Biochemist: A tryptophan on a strand of the target, ribosomal silencing factor RsfS, lies in the site covered by this 64-residue minibinder.

The target sequence is: MIRAKVRKVNPTSTKTLVECIVKGILEKKGLEIVTLDLAKINSTICDSFVICHGTSRTHVVALADSVEEIVKKEVGLMPRRKEGTSNGEWVLLDYMDVVVHVFQEPIRHFYKLEALWADAPRTQVVDI

The starting binder is: NPPQKVSDTFLKQMAVLFRKGLEKYYEDEDEIDEIIDELLKKIKEGGLEAAKYALDYVRNLKNQ

A model of the two together, with the target as the first chain:
Amino acid sequence: MIRAKVRKVNPTSTKTLVECIVKGILEKKGLEIVTLDLAKINSTICDSFVICHGTSRTHVVALADSVEEIVKKEVGLMPRRKEGTSNGEWVLLDYMDVVVHVFQEPIRHFYKLEALWADAPRTQVVDI
Amino acid sequence: NPPQKVSDTFLKQMAVLFRKGLEKYYEDEDEIDEIIDELLKKIKEGGLEAAKYALDYVRNLKNQ
Repeated sequence: MIRAKVRKVNPTSTKTLVECIVKGILEKKGLEIVTLDLAKINSTICDSFVICHGTSRTHVVALADSVEEIVKKEVGLMPRRKEGTSNGEWVLLDYMDVVVHVFQEPIRHFYKLEALWADAPRTQVVDI
Repeated sequence: NPPQKVSDTFLKQMAVLFRKGLEKYYEDEDEIDEIIDELLKKIKEGGLEAAKYALDYVRNLKNQ
């Protein structure tokens, strides 16, 4: 009997998951979308970060909701962990191999998350 | 000696990242919790600079 009790294993490649996440961010006009390839630096945390910002608390929440909706619809995944929605300053969505960070812009510039992983290959996503 | 400011939100997000790294190498949840608490205490005392050192520790666990 191998069925309803098996938690969904993440069958989706990191690339496909990142693409769906980026789609959710773009749907709500998330800004300055960056991906960090943590697998290239042998990080123990996860394979990739996806980082963006919004212009307000409301915009940040809308971005996070859009990511969750699109990832669920197209990949069938829910975040393993989610943090920060109550404040809307920095929402973190943990999808196992990929962690999504949605900031308010001033909070992003204050913490400079990208600088903490400056050794990771960085890609800026272009809107199309 | 003023530490760089960190918020409770920052600490919570760092705790998530620390757990993700630690759970690959530690099985005991109480041990993981103790390590996270110590790392967060250091960040409260040393600010963002301490957070960098804590992340470097967690990122390099497999190199030991």

How do they meet?

Structural biologist: All the structures and outcomes here are computed from a structural model, so they are plausible but unconfirmed by measurement. The binder's first helix lies across that tryptophan, Trp90, and the target's Leu92 and Asp94. Its third helix meets the target's Tyr111, Leu116 and Trp117 and the loop around Thr44.

Biochemist: What does the binder replacement Leu48→Met do in the first trial?

Structural biologist: Predicted affinity is essentially unchanged, and the starting design stays. Leu48, in the third helix, rests against the target's Tyr111, whereas methionine only grazes it. Loosening this contact seems to cost little.

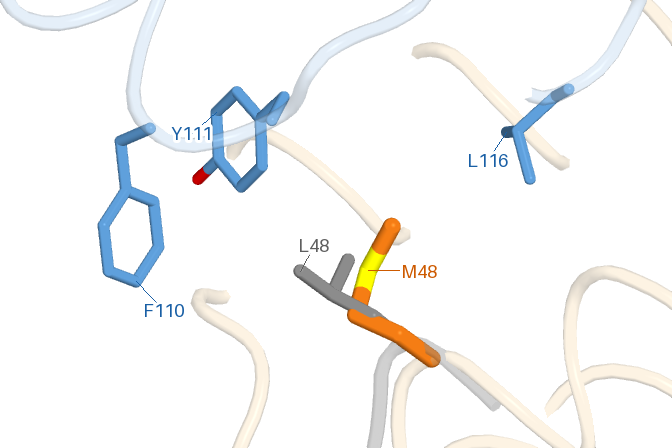
Leu48→Met is shown with the old side chain gray, the new one orange, and target residues Phe110, Tyr111 and Leu116 blue. Throughout, dashed lines are the polar contacts of just the one model drawn; some don't hold up in repeat predictions, and the text doesn't count them.

Biochemist: What about Lys5→Ile/Phe10→Trp/Arg59→His?

Structural biologist: Computed binding goes down sharply, and the set is dropped. Before, the binder's loop residue Lys5 brushes target Phe110, its Phe10 sits against target Trp90 and Tyr111, and its Arg59 lies on target Trp117 while forming a salt bridge with Asp119. The variant cannot be placed reliably, so its contacts are unknown. Crowding by tryptophan or loss of the salt bridge could be responsible, but neither is tested alone.

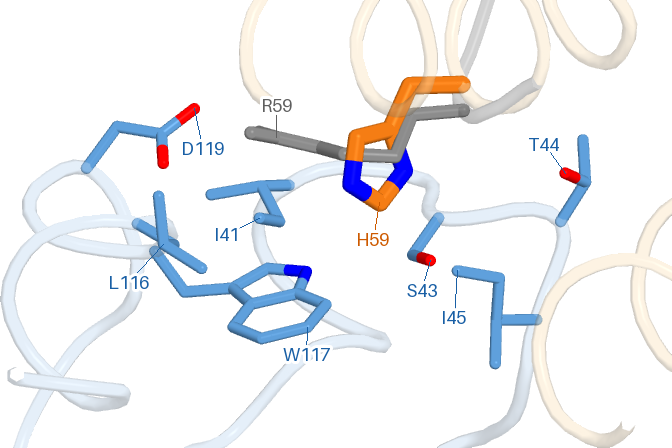
Arg59→His is overlaid on the earlier design's pose, near target Thr44, Trp117 and Asp119.

Biochemist: And Lys52→Tyr, in the third helix?

Structural biologist: This is a better predicted binder and becomes the best design so far. Tyrosine keeps lysine's packing against target Leu116 and adds a hydrogen bond to the backbone of target Tyr111. The binder's Met14 also comes to rest on target Trp90. A rigid ring tipped with a hydroxyl probably suits a spot offering both nonpolar surface and a backbone partner.

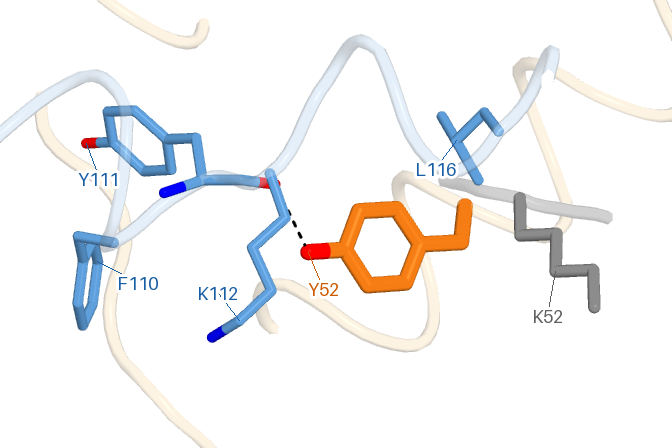
Lys52→Tyr is shown with target Tyr111, Lys112 and Leu116.

Biochemist: How does Thr9→Ser/Val16→Tyr/Tyr52→Met compare with that?

Structural biologist: Predicted affinity is lower, so none is kept. In the first helix, Thr9 skims target Asn87 and Trp90, and serine skims only Asn87. Tyr16 retains valine's contacts with target Arg81 and Leu92, adding packing and a hydrogen bond to Asp94. Met52, however, loses the bond to target Tyr111 and hardly reaches Leu116. That loss may outweigh the gains, though the replacements cannot be separated.

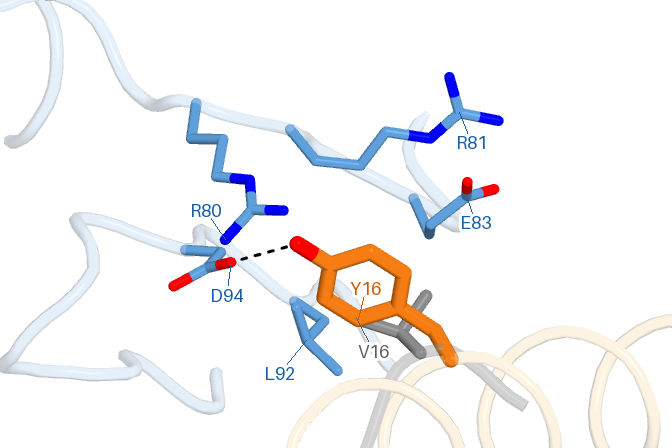
Val16→Tyr is shown with target Arg81, Leu92 and Asp94.

Biochemist: What happens with Leu17→Ile?

Structural biologist: It is predicted to impair binding, and leucine stays. From the first helix, Leu17 reaches the target's strand residues Phe49, Leu92 and His101. Isoleucine keeps Leu92 but exchanges the other two for target Ile45. Both side chains are equally large and nonpolar, so the position of the branch probably matters.

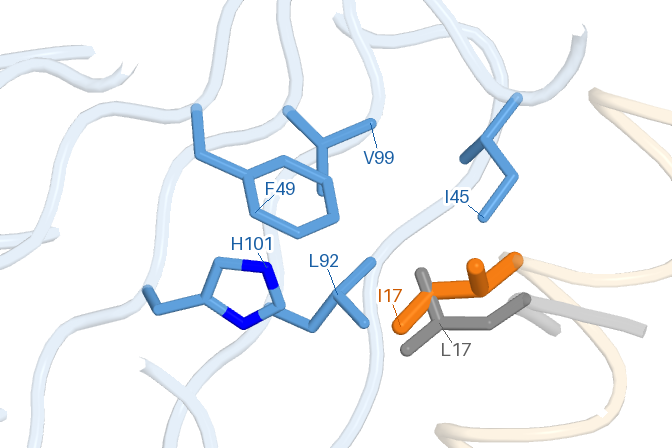
Leu17→Ile is shown among target Ile45, Phe49, Leu92 and His101.

Biochemist: And the same exchange in the third helix, Leu48→Ile?

Structural biologist: It gives a poorer predicted binder and is discarded. Both residues contact target Tyr111, so local packing does not explain it. Elsewhere, the binder's Gln13 loses a hydrogen bond to the backbone of target Glu83. Since methionine is tolerated here, branching next to the helical backbone may be the difficulty.

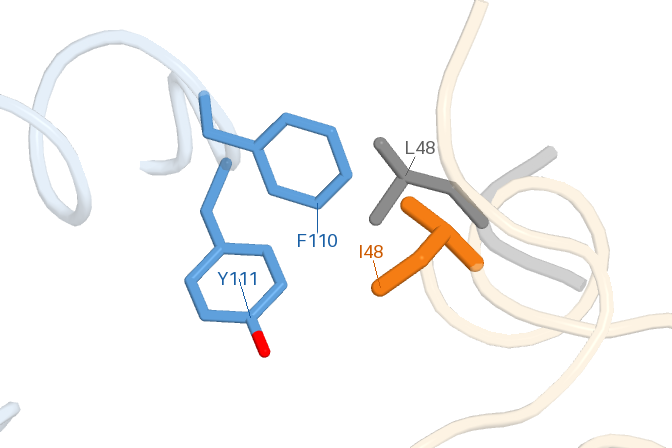
Leu48→Ile is shown beside target Phe110 and Tyr111.

Biochemist: What does Ala15→Lys do in the first helix?

Structural biologist: Predicted affinity is far lower, so alanine remains. Ala15 has no consistent contact with the target, and the lysine variant has no dependable docked arrangement. A long, charged side chain might disturb the binder's own fold, but the contacts offer no explanation.

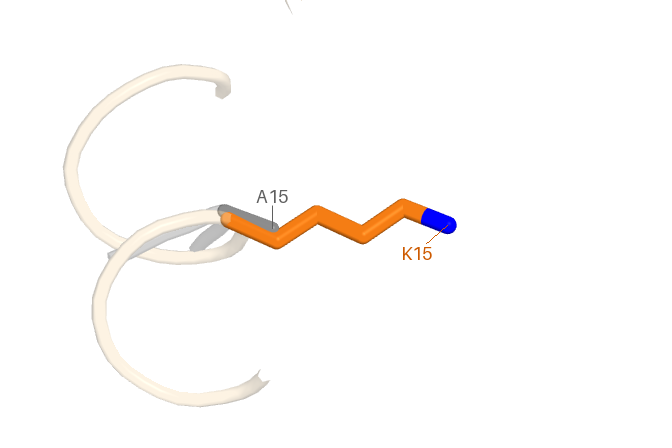
Ala15→Lys is overlaid on the earlier design's pose, with no target residue close enough to draw.

Biochemist: What about nearby Gln13→Ile?

Structural biologist: Computed binding goes up, and Ile13 joins Tyr52 in the best design so far. Glutamine contacts target Glu83, Trp90 and Leu92, with hydrogen bonds to the backbones of the first two. Isoleucine keeps just the packing against Trp90 and Leu92, while the binder's Lys12 picks up Glu83. This patch seems to prefer a nonpolar partner, perhaps because glutamine's hydrogen bonds do not repay the cost of shedding water.

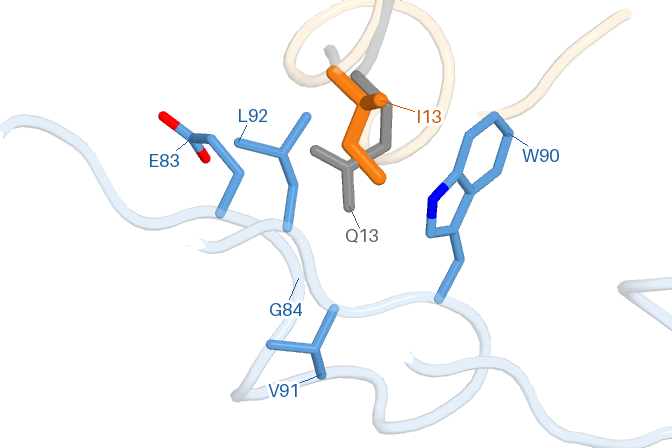
Gln13→Ile is shown with target Glu83, Trp90 and Leu92.

Biochemist: Then how does Lys12→Ala fare?

Structural biologist: Computed binding holds level, and lysine is retained. Either residue at this first-helix position touches target Glu83, suggesting that the positive charge adds little there.

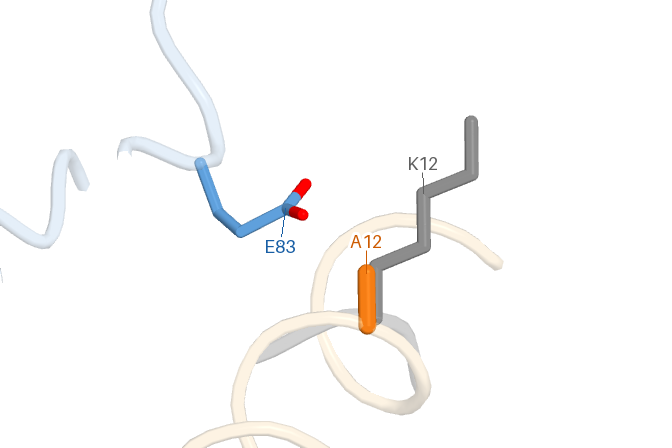
Lys12→Ala is shown beside target Glu83.

Biochemist: And Tyr57→Lys, in the third helix?

Structural biologist: It makes no appreciable difference to predicted affinity and is not adopted. Neither side chain steadily engages the target, which may be why such different chemistry is tolerated.

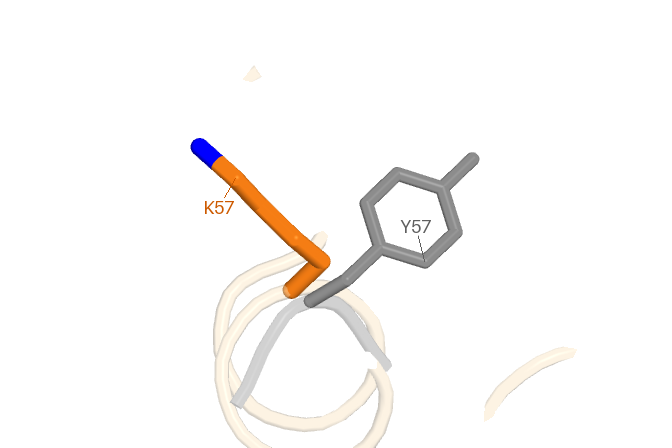
Tyr57→Lys is shown with no target residue near enough to draw.

Biochemist: What comes of Met14→Ile/Glu23→Asp/Val58→Gly?

Structural biologist: The result is a much poorer predicted binder, which is set aside. In the first helix, Ile14 loses methionine's now faint contact with target Trp90, and Asp23 loses glutamate's salt bridges with target Arg80 and Arg81. In the third, Val58's backbone hydrogen bond to target Thr44 gives way to a glancing touch. Aspartate may be too short to reach the arginines, and glycine may loosen the helix, but their shares of the loss are unknown.

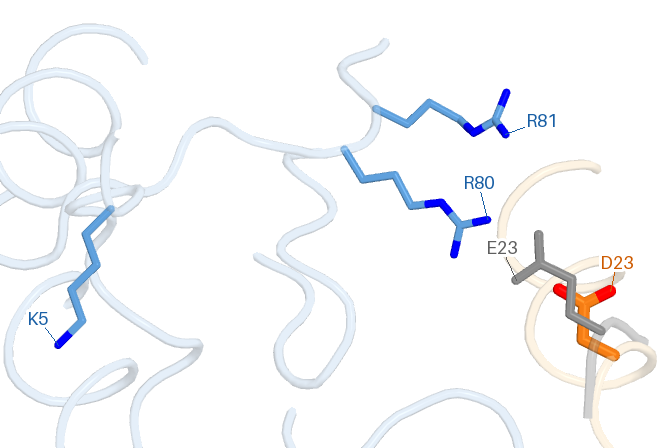
Glu23→Asp is shown with target Arg80 and Arg81.

Biochemist: What about Lys62→Asn, in the binder's tail?

Structural biologist: Predicted binding is about the same, so Lys62 stays. Lysine leans on target Asn42 and asparagine on Thr44, apparently an even trade along one loop.

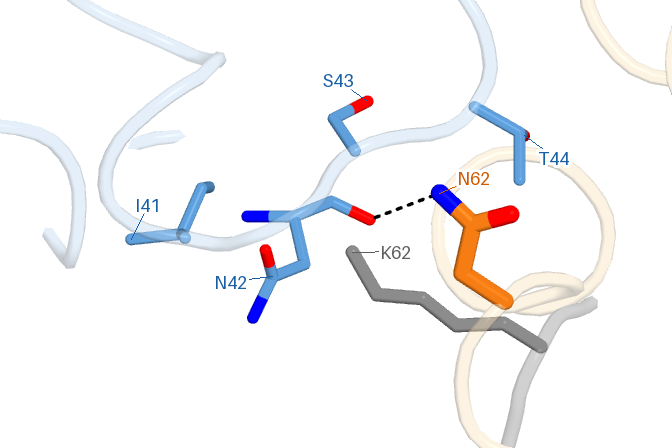
Lys62→Asn is shown with target Asn42, Ser43 and Thr44.

Biochemist: How does the trial of Ile13→Gln/Tyr52→Lys/Tyr53→Lys turn out?

Structural biologist: Computed binding goes down a long way, and the best design so far stands. Gln13 still meets target Trp90 and Leu92 and regains its bond to the Trp90 backbone. Lys52 lies against target Leu116 but lacks tyrosine's bond to the Tyr111 backbone. Binder position 53 makes no lasting target contact either way. Undoing two individually favorable replacements probably explains much of the drop, although Lys53 is not isolated.

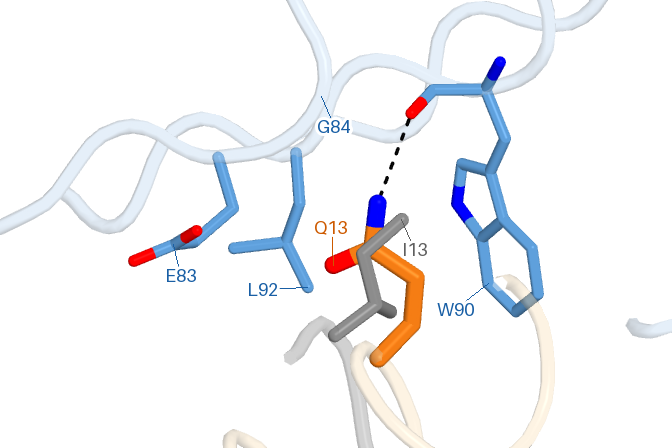
Ile13→Gln is shown with target Glu83, Trp90 and Leu92.

Biochemist: And Asp56→Gln?

Structural biologist: Predicted affinity scarcely moves, and aspartate stays. Both side chains only brush target Leu116 from the third helix, so the charge seems unimportant at this edge.

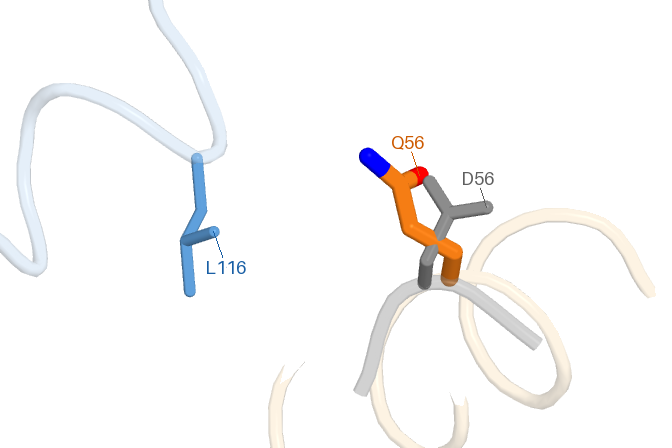
Asp56→Gln is shown beside target Leu116.

Biochemist: What does Thr9→Asn/Leu39→Tyr/Tyr53→Lys do?

Structural biologist: It is predicted to improve binding, and all three enter the best design so far. Where Thr9 only skims target Gly84, Asn87 and Trp90, asparagine settles against Asn87 and hydrogen-bonds to it and to the Trp90 backbone. Binder positions 39, in the second helix, and 53 have no steady target contact before or after. The amide, able to donate and accept hydrogen bonds, is a plausible contributor, but no trial isolates it. The binder's Lys24 also gains a bond to the backbone of target Thr44, though that happens in several neutral trials too.

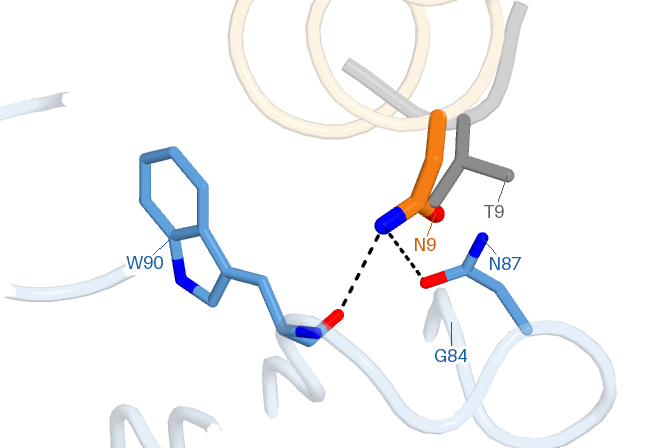
Thr9→Asn is shown with target Gly84, Asn87 and Trp90.

Biochemist: How does Asp56→Gln behave on this new background?

Structural biologist: Computed binding is again unchanged, and the replacement is left out. Contact with target Leu116 remains marginal for either residue.

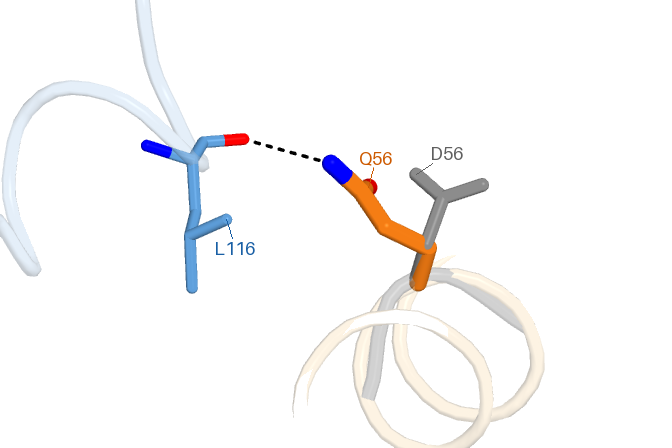
Asp56→Gln is shown next to target Leu116.

Biochemist: And Arg59→Lys?

Structural biologist: It is a comparable predicted binder, so arginine stays. Both residues lie against target Ile45 and Trp117 and bond to Thr44 through their own backbone. Lysine loses the salt bridge with target Asp119 but gains hydrogen bonds to target Ser43 and the Leu116 backbone, which may compensate.

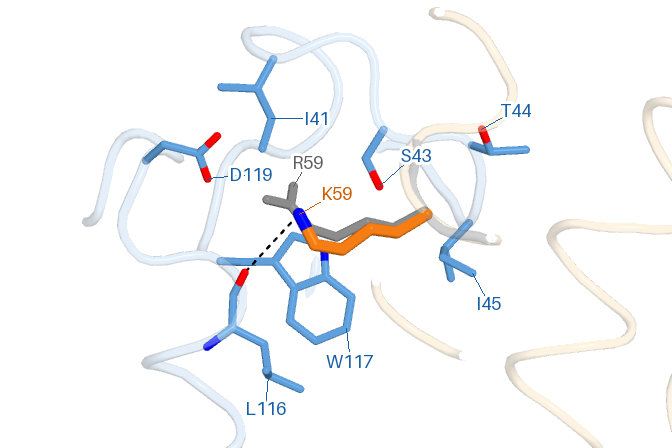
Arg59→Lys is shown with target Ser43, Thr44, Ile45, Leu116, Trp117 and Asp119.

Biochemist: Which design is best overall?

Structural biologist: The one carrying Thr9→Asn/Gln13→Ile/Leu39→Tyr/Lys52→Tyr/Tyr53→Lys, a far better predicted binder than the start, with a confidently modelled interface.

Its sequence is: NPPQKVSDNFLKIMAVLFRKGLEKYYEDEDEIDEIIDEYLKKIKEGGLEAAYKALDYVRNLKNQ

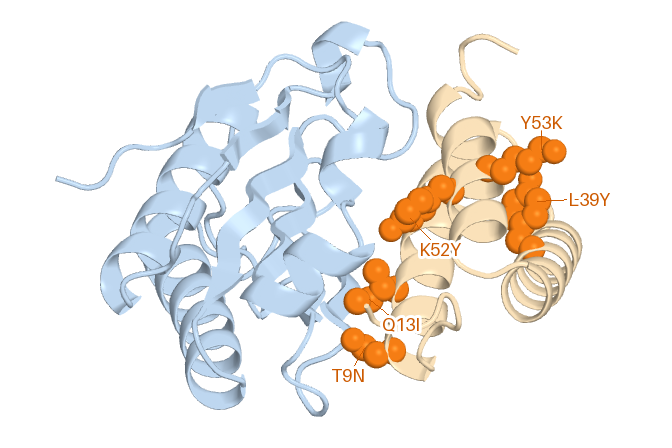
The whole final complex is shown with the target pale blue, the binder pale orange, and side chains that differ from the start as orange spheres.

Biochemist: So what does this target want from a binder?

Structural biologist: The predictions favor a nonpolar face on the first helix, with Phe10, Ile13, Val16 and Leu17 covering the area around target Trp90 and Leu92. On the third helix they favor Tyr52 bonding to the backbone of target Tyr111, flanked by Leu48 on target Phe110 and Tyr111, and Leu55 on target Leu116 and Trp117. The binder's Ile13 and Tyr52 have the clearest support, since each improves predicted binding alone.

Polar contacts surround this core, though their individual worth is less certain. Binder Asn9 pairs with target Asn87, binder Lys20 with target Asp94, and binder Glu23 with target Arg80 and Arg81. At binder position 59, either arginine or lysine serves against target Ile45 and Trp117.

The predictions disfavor isoleucine at binder positions 17 and 48 and, strongly, lysine at 15. Trp10, Asp23, Met52, Gly58 and His59 also call for caution in the binder, although each appears only alongside other replacements.